User: The target is a heme-binding protein, and the binder is an antibody Fv. Where do they meet?

Target sequence: MTTTGKLLDMAKKMAEAAAAKAIAIDVPMVIVICDASGNMVLFNRMEDSLLASMDIATNKAYTAVALKMGTDQAADLAKESGQLFGIASCDKGRMVVFGGGFPIYEGDKIIGGIGVSGGSVAEDMSVAQAGLDVLK

Starting design: VH: QVQLVQSGAEVKKPGASVKVSCKAFGYTFTSGSIHWVRQAPGQGLEWVGWIRIAKGKTRYAQKFQGRVTMTRDTSISTAYMELSRLRSDDTAVYYCARRPSVFSSYLDSWGQGTMVTVSS VL: DIQMTQSPSSVSASVGDRVTIACQASQYIYGGLNWYQQRPGKAPQLLIYAASNLHSGVPSRFSGSGSGTDFTLTINSLQPEDFATYYCQQHDSRSTTFGGGTKLEIK

Reply: The site spans two helical stretches of the target, around Ile25 and from Ala122 to Gln129, plus loops carrying Asp26, Asp48, Leu50 and Gly118 to Ser120. HC and LC mark the binder's heavy and light chains, each numbered sequentially rather than by an antibody scheme. All structures here are computed, so every effect on binding is a prediction, not a measurement.

User: LC Tyr30, in CDR-L1, lies against target Ala122, Met125, Ser126 and Gln129. Would Y30V strengthen the grip?

Reply: No, the predicted grip is far weaker, and the starting design remains the current lead. No reliable pose emerges, but valine is probably too small to cover that helical surface.

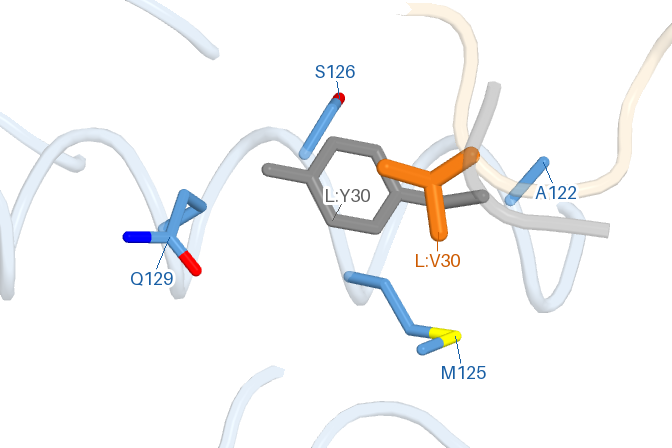
LC Y30V beside target Ala122, Met125, Ser126 and Gln129, with the old side chain gray, the new one orange and target residues blue. These views use one predicted model apiece and draw its polar contacts as dashes; the discussion ignores those that don't recur across predictions.

User: HC Arg52 in CDR-H2 forms a salt bridge with target Asp26, as HC Arg99 in CDR-H3 does with target Glu123. Is R52F with R99G neutral?

Reply: No, it is predicted to be highly detrimental. The mutant's placement is uncertain. Losing two charge pairs is a plausible cause, though their effects cannot be separated.

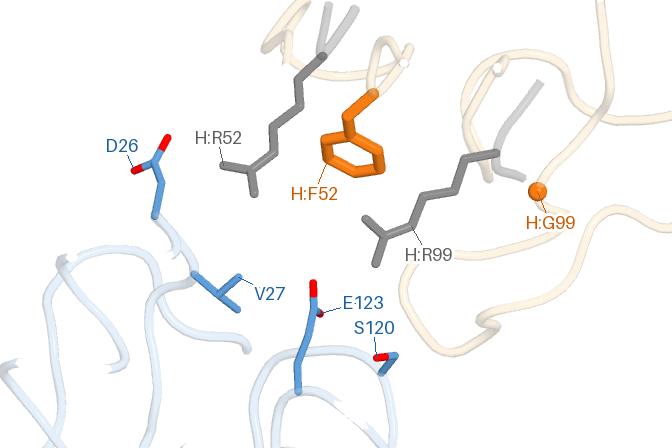
HC R52F and R99G with target Asp26, Val27, Ser120 and Glu123.

User: HC Val102, in CDR-H3, shares a backbone-to-backbone hydrogen bond with target Ser120. How does binding shift, if at all, with V102W?

Reply: Predicted binding shifts sharply downward. There is no dependable structure to inspect, but the bulky indole may crowd a loop that sits close to the target.

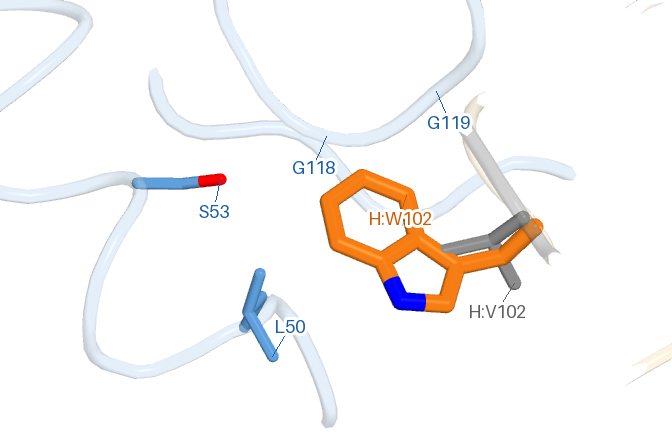
HC V102W with target Leu50, Ser53, Gly118 and Gly119.

User: Would LC Y30I, replacing the tyrosine on the target helix, be a step backward?

Reply: Yes, computed binding worsens greatly, with no settled pose. Isoleucine is hydrophobic, so greasiness alone seems a poor replacement for tyrosine's broad ring and hydroxyl.

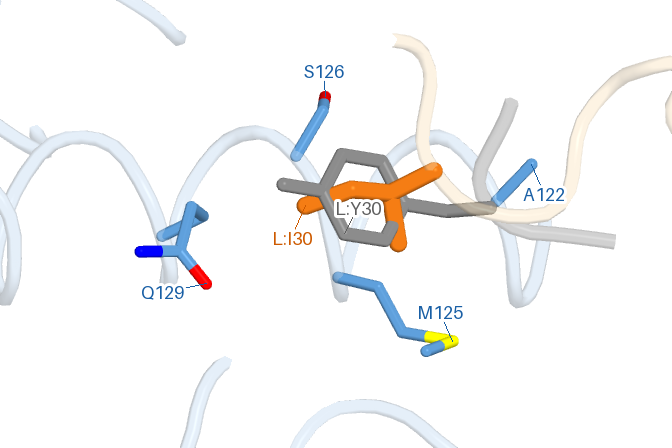
LC Y30I with target Ala122, Met125, Ser126 and Gln129.

User: Would HC R52E with LC Y30R, changing an Asp26 partner and that same helix contact, tighten the hold?

Reply: No, the modelled hold is much weaker and the new contacts are unclear. Glutamate may repel target Asp26, and arginine may pack less well than tyrosine; either could be responsible.

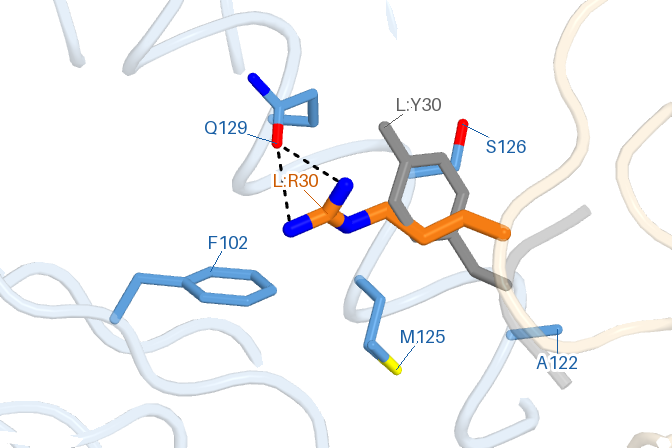
LC Y30R with target Phe102, Ala122, Met125, Ser126 and Gln129.

User: Is it neutral to combine HC V102A, beside target Ser120, with LC Y30A, over the helix?

Reply: No, the prediction is far worse and gives no trustworthy arrangement. Both substitutions remove packing surface, and the earlier tyrosine mutants suggest that losing the ring could be enough.

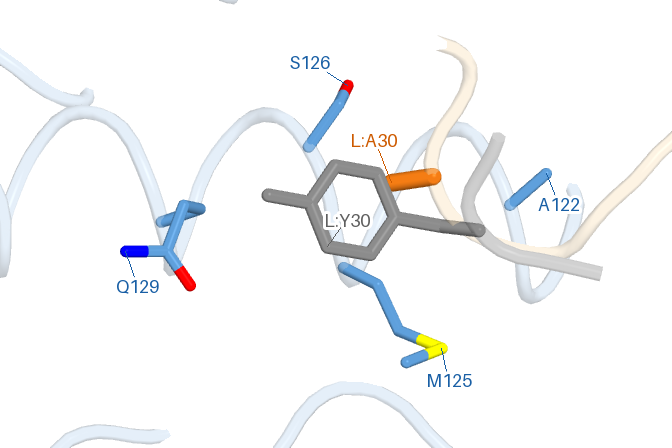
LC Y30A with target Ala122, Met125, Ser126 and Gln129.

User: HC Phe103, in CDR-H3, rests on target Leu50. Which way does binding move with F103W?

Reply: It is predicted to fall steeply. The binder cannot be placed with confidence, perhaps because the larger ring system does not fit beside Leu50.

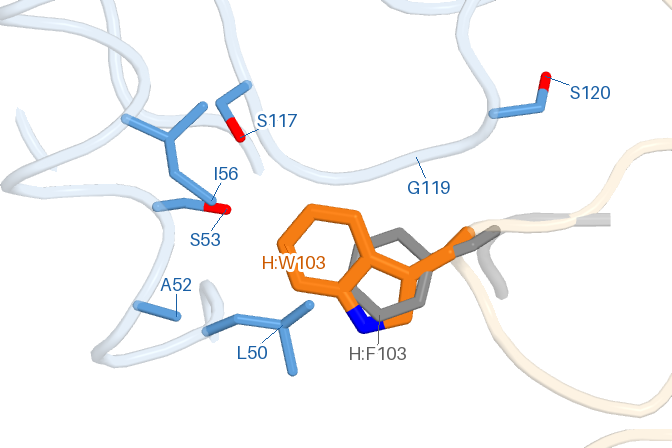
HC F103W with target Leu50, Ala52, Ser53, Ile56 and Gly119.

User: HC Lys57, in CDR-H2, lies against target Asp26 and forms a salt bridge with it. Would K57H be a setback?

Reply: Yes, expected binding worsens greatly, and the pose is unresolved. Histidine is shorter and mostly uncharged, so it probably cannot maintain the bridge.

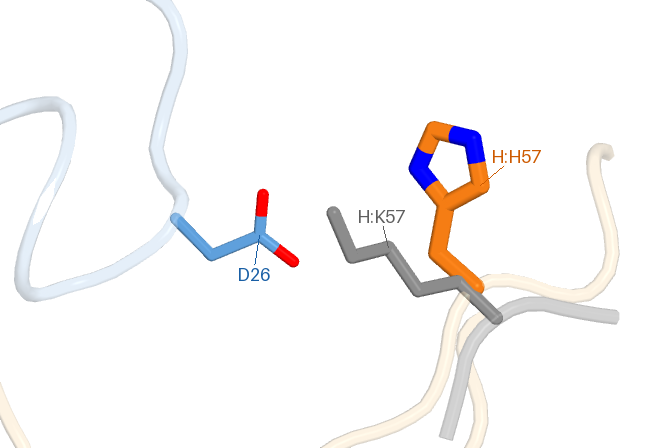
HC K57H with target Asp26.

User: Would HC F103G, removing the ring that meets target Leu50, strengthen binding?

Reply: No, predicted binding is far weaker, without a clear pose. Glycine offers Leu50 no side chain and may also make the loop too flexible.

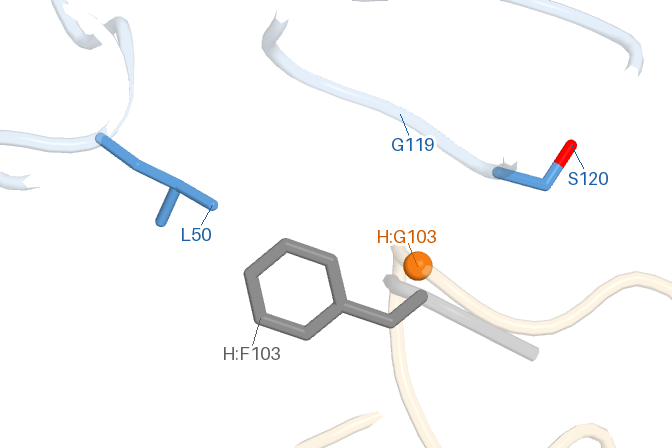
HC F103G with target Leu50, Gly119 and Ser120.

User: HC Trp50, in CDR-H2, grazes target Asp26, while HC Arg99 pairs with target Glu123. Is W50K with R99H neutral?

Reply: No, it is computed to be very harmful, leaving the contacts uncertain. Histidine probably loses the charge pair, and removing tryptophan may unsettle the binder's loops, but neither substitution appears alone.

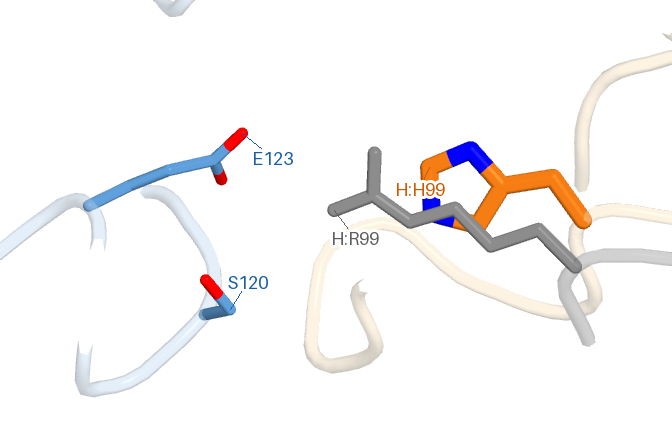
HC R99H with target Ser120 and Glu123.

User: LC Asp92, in CDR-L3, brushes target Ile25 and Glu123. How does binding shift when D92S joins LC Y30L at the helix contact?

Reply: It shifts far downward in the prediction, so the starting design is still the current lead. No firm pose explains why, although the result fits a preference for tyrosine's ring.

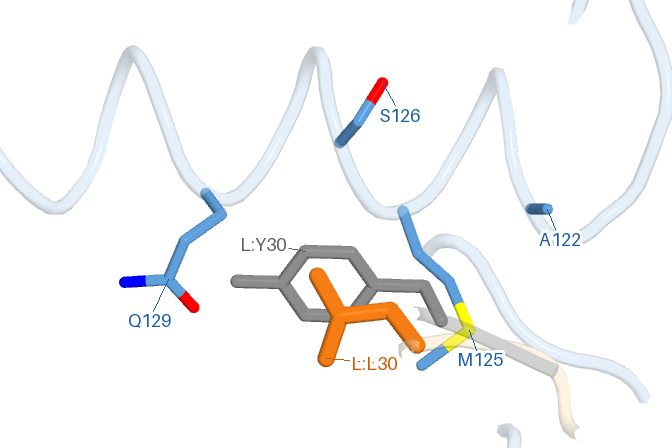
LC Y30L with target Ala122, Met125, Ser126 and Gln129.

User: HC Arg52 holds target Asp26 through a salt bridge and a hydrogen bond to its backbone. Would R52K be a step backward?

Reply: No, it is a predicted step forward, and this mutant becomes the current lead. Lysine keeps the positive charge and both interactions. That suggests why it is tolerated, but the contacts do not explain the gain.

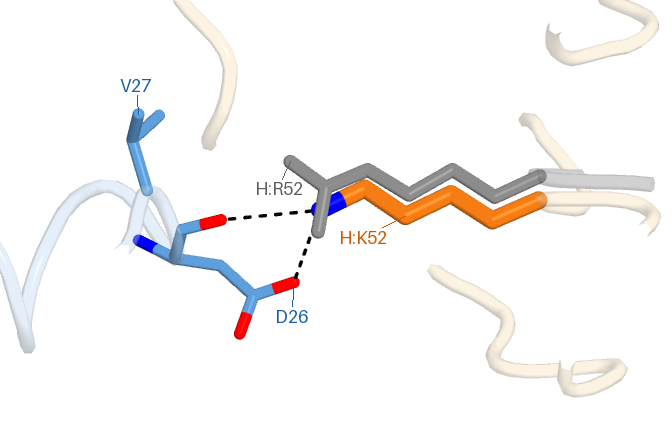
HC R52K with target Asp26 and Val27.

User: With R52K in place, would HC F103R, at the contact with target Leu50, strengthen the grip?

Reply: No, the modelled grip weakens greatly, and the substitution is dropped. The pose is unreliable, but a long, charged side chain is probably a poor partner for leucine.

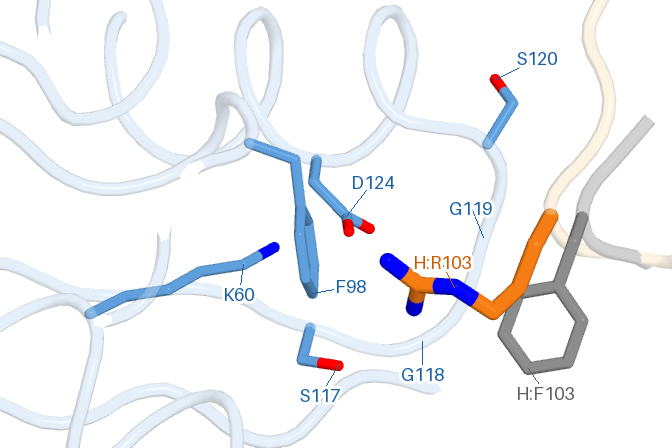
HC F103R with target Lys60, Phe98, Ser117 to Ser120, and Asp124.

User: HC Ser105, in CDR-H3, lightly touches target Ser120. Is S105A neutral when paired with HC F103L at the Leu50 contact?

Reply: No, the pair is predicted to be beneficial, and both join R52K in the current lead. HC Leu103 still meets target Leu50, and HC Val102 now rests there too. HC Ala105 only skims target Ser120 and Glu123. Meanwhile, LC His91 loses its hydrogen bond to target Glu123, and LC Ser93 its packing against target Ile25. A smaller hydrophobe may let the loop settle around Leu50, though the credit cannot be assigned to either substitution.

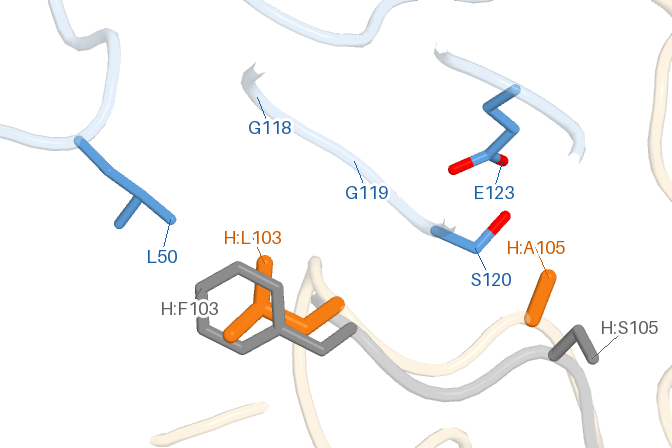
HC F103L and S105A with target Leu50, Gly118 to Ser120, and Glu123.

User: In this lead, LC Asp92 makes only glancing contact with target Lys21, Ile25 and Ser126. How does binding shift with D92V?

Reply: Predicted binding shifts upward, and the current lead takes on D92V. Valine nestles against target Ala122, and its backbone accepts a hydrogen bond from target Lys21. A small hydrophobe probably suits Ala122, and removing a negative charge near target Glu123 may help. HC Val102 loses its backbone bond to target Ser120, so that bond appears dispensable.

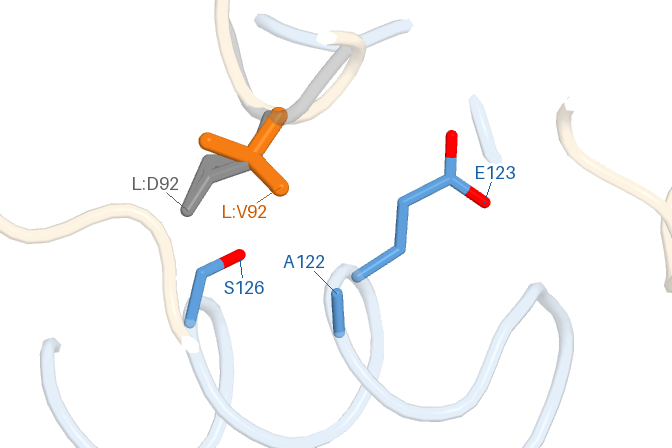
LC D92V with target Ala122, Glu123 and Ser126.

User: Neither HC Ser33 in CDR-H1 nor LC Thr96 in CDR-L3 touches the target consistently. Would HC S33T with LC T96L be a step backward?

Reply: No, it is a computed step forward, and both enter the current lead. Neither new residue makes lasting contact with the target, but LC His91 gains packing against target Glu123. The larger side chains may brace the loops from within, though the contacts establish neither that mechanism nor which substitution matters.

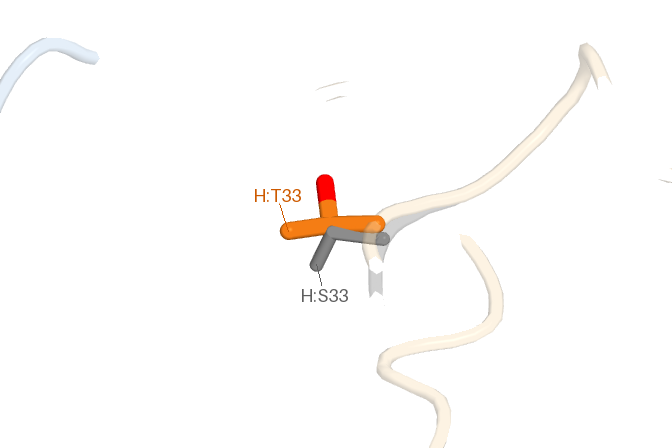
HC S33T, with no target residue near enough to be drawn.

User: Which design comes out best overall?

Reply: The one carrying HC S33T, R52K, F103L and S105A with LC D92V and T96L. Its predicted binding is far better than the starting design's, and its interface is modelled with confidence.

Final design: VH: QVQLVQSGAEVKKPGASVKVSCKAFGYTFTSGTIHWVRQAPGQGLEWVGWIKIAKGKTRYAQKFQGRVTMTRDTSISTAYMELSRLRSDDTAVYYCARRPSVLSAYLDSWGQGTMVTVSS VL: DIQMTQSPSSVSASVGDRVTIACQASQYIYGGLNWYQQRPGKAPQLLIYAASNLHSGVPSRFSGSGSGTDFTLTINSLQPEDFATYYCQQHVSRSLTFGGGTKLEIK

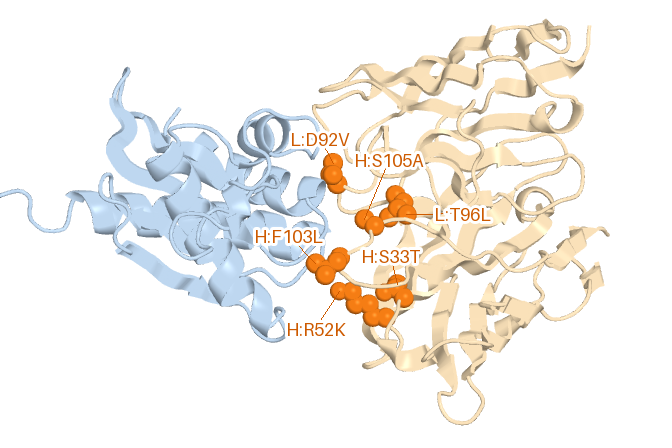
The whole final complex, with the target pale blue, the binder pale orange and side chains that differ from the start as orange spheres.

User: What does this target want from a binder?

Reply: The predictions favor positive charges facing its acidic residues: HC Lys52 and Lys57 at target Asp26, HC Lys55 at target Asp48, and HC Arg99 at target Glu123. HC Trp50 also leans on Asp26, while HC Arg59 donates hydrogen bonds to the backbone of target Ile23 and Ala24.

For packing, they favor tyrosine at LC position 30 across the helix, valine at LC position 92 against target Ala122, and moderately sized hydrophobes, HC Val102 and Leu103, on target Leu50. LC His91 adds contacts with target Ser120 and Glu123.

They disfavor aliphatic replacements for LC Tyr30, tryptophan at HC position 102 or 103, glycine or arginine at HC position 103, and histidine at HC position 57. Giving up the positive charge at HC position 52 or 99 also looks costly, although that evidence comes only from paired substitutions.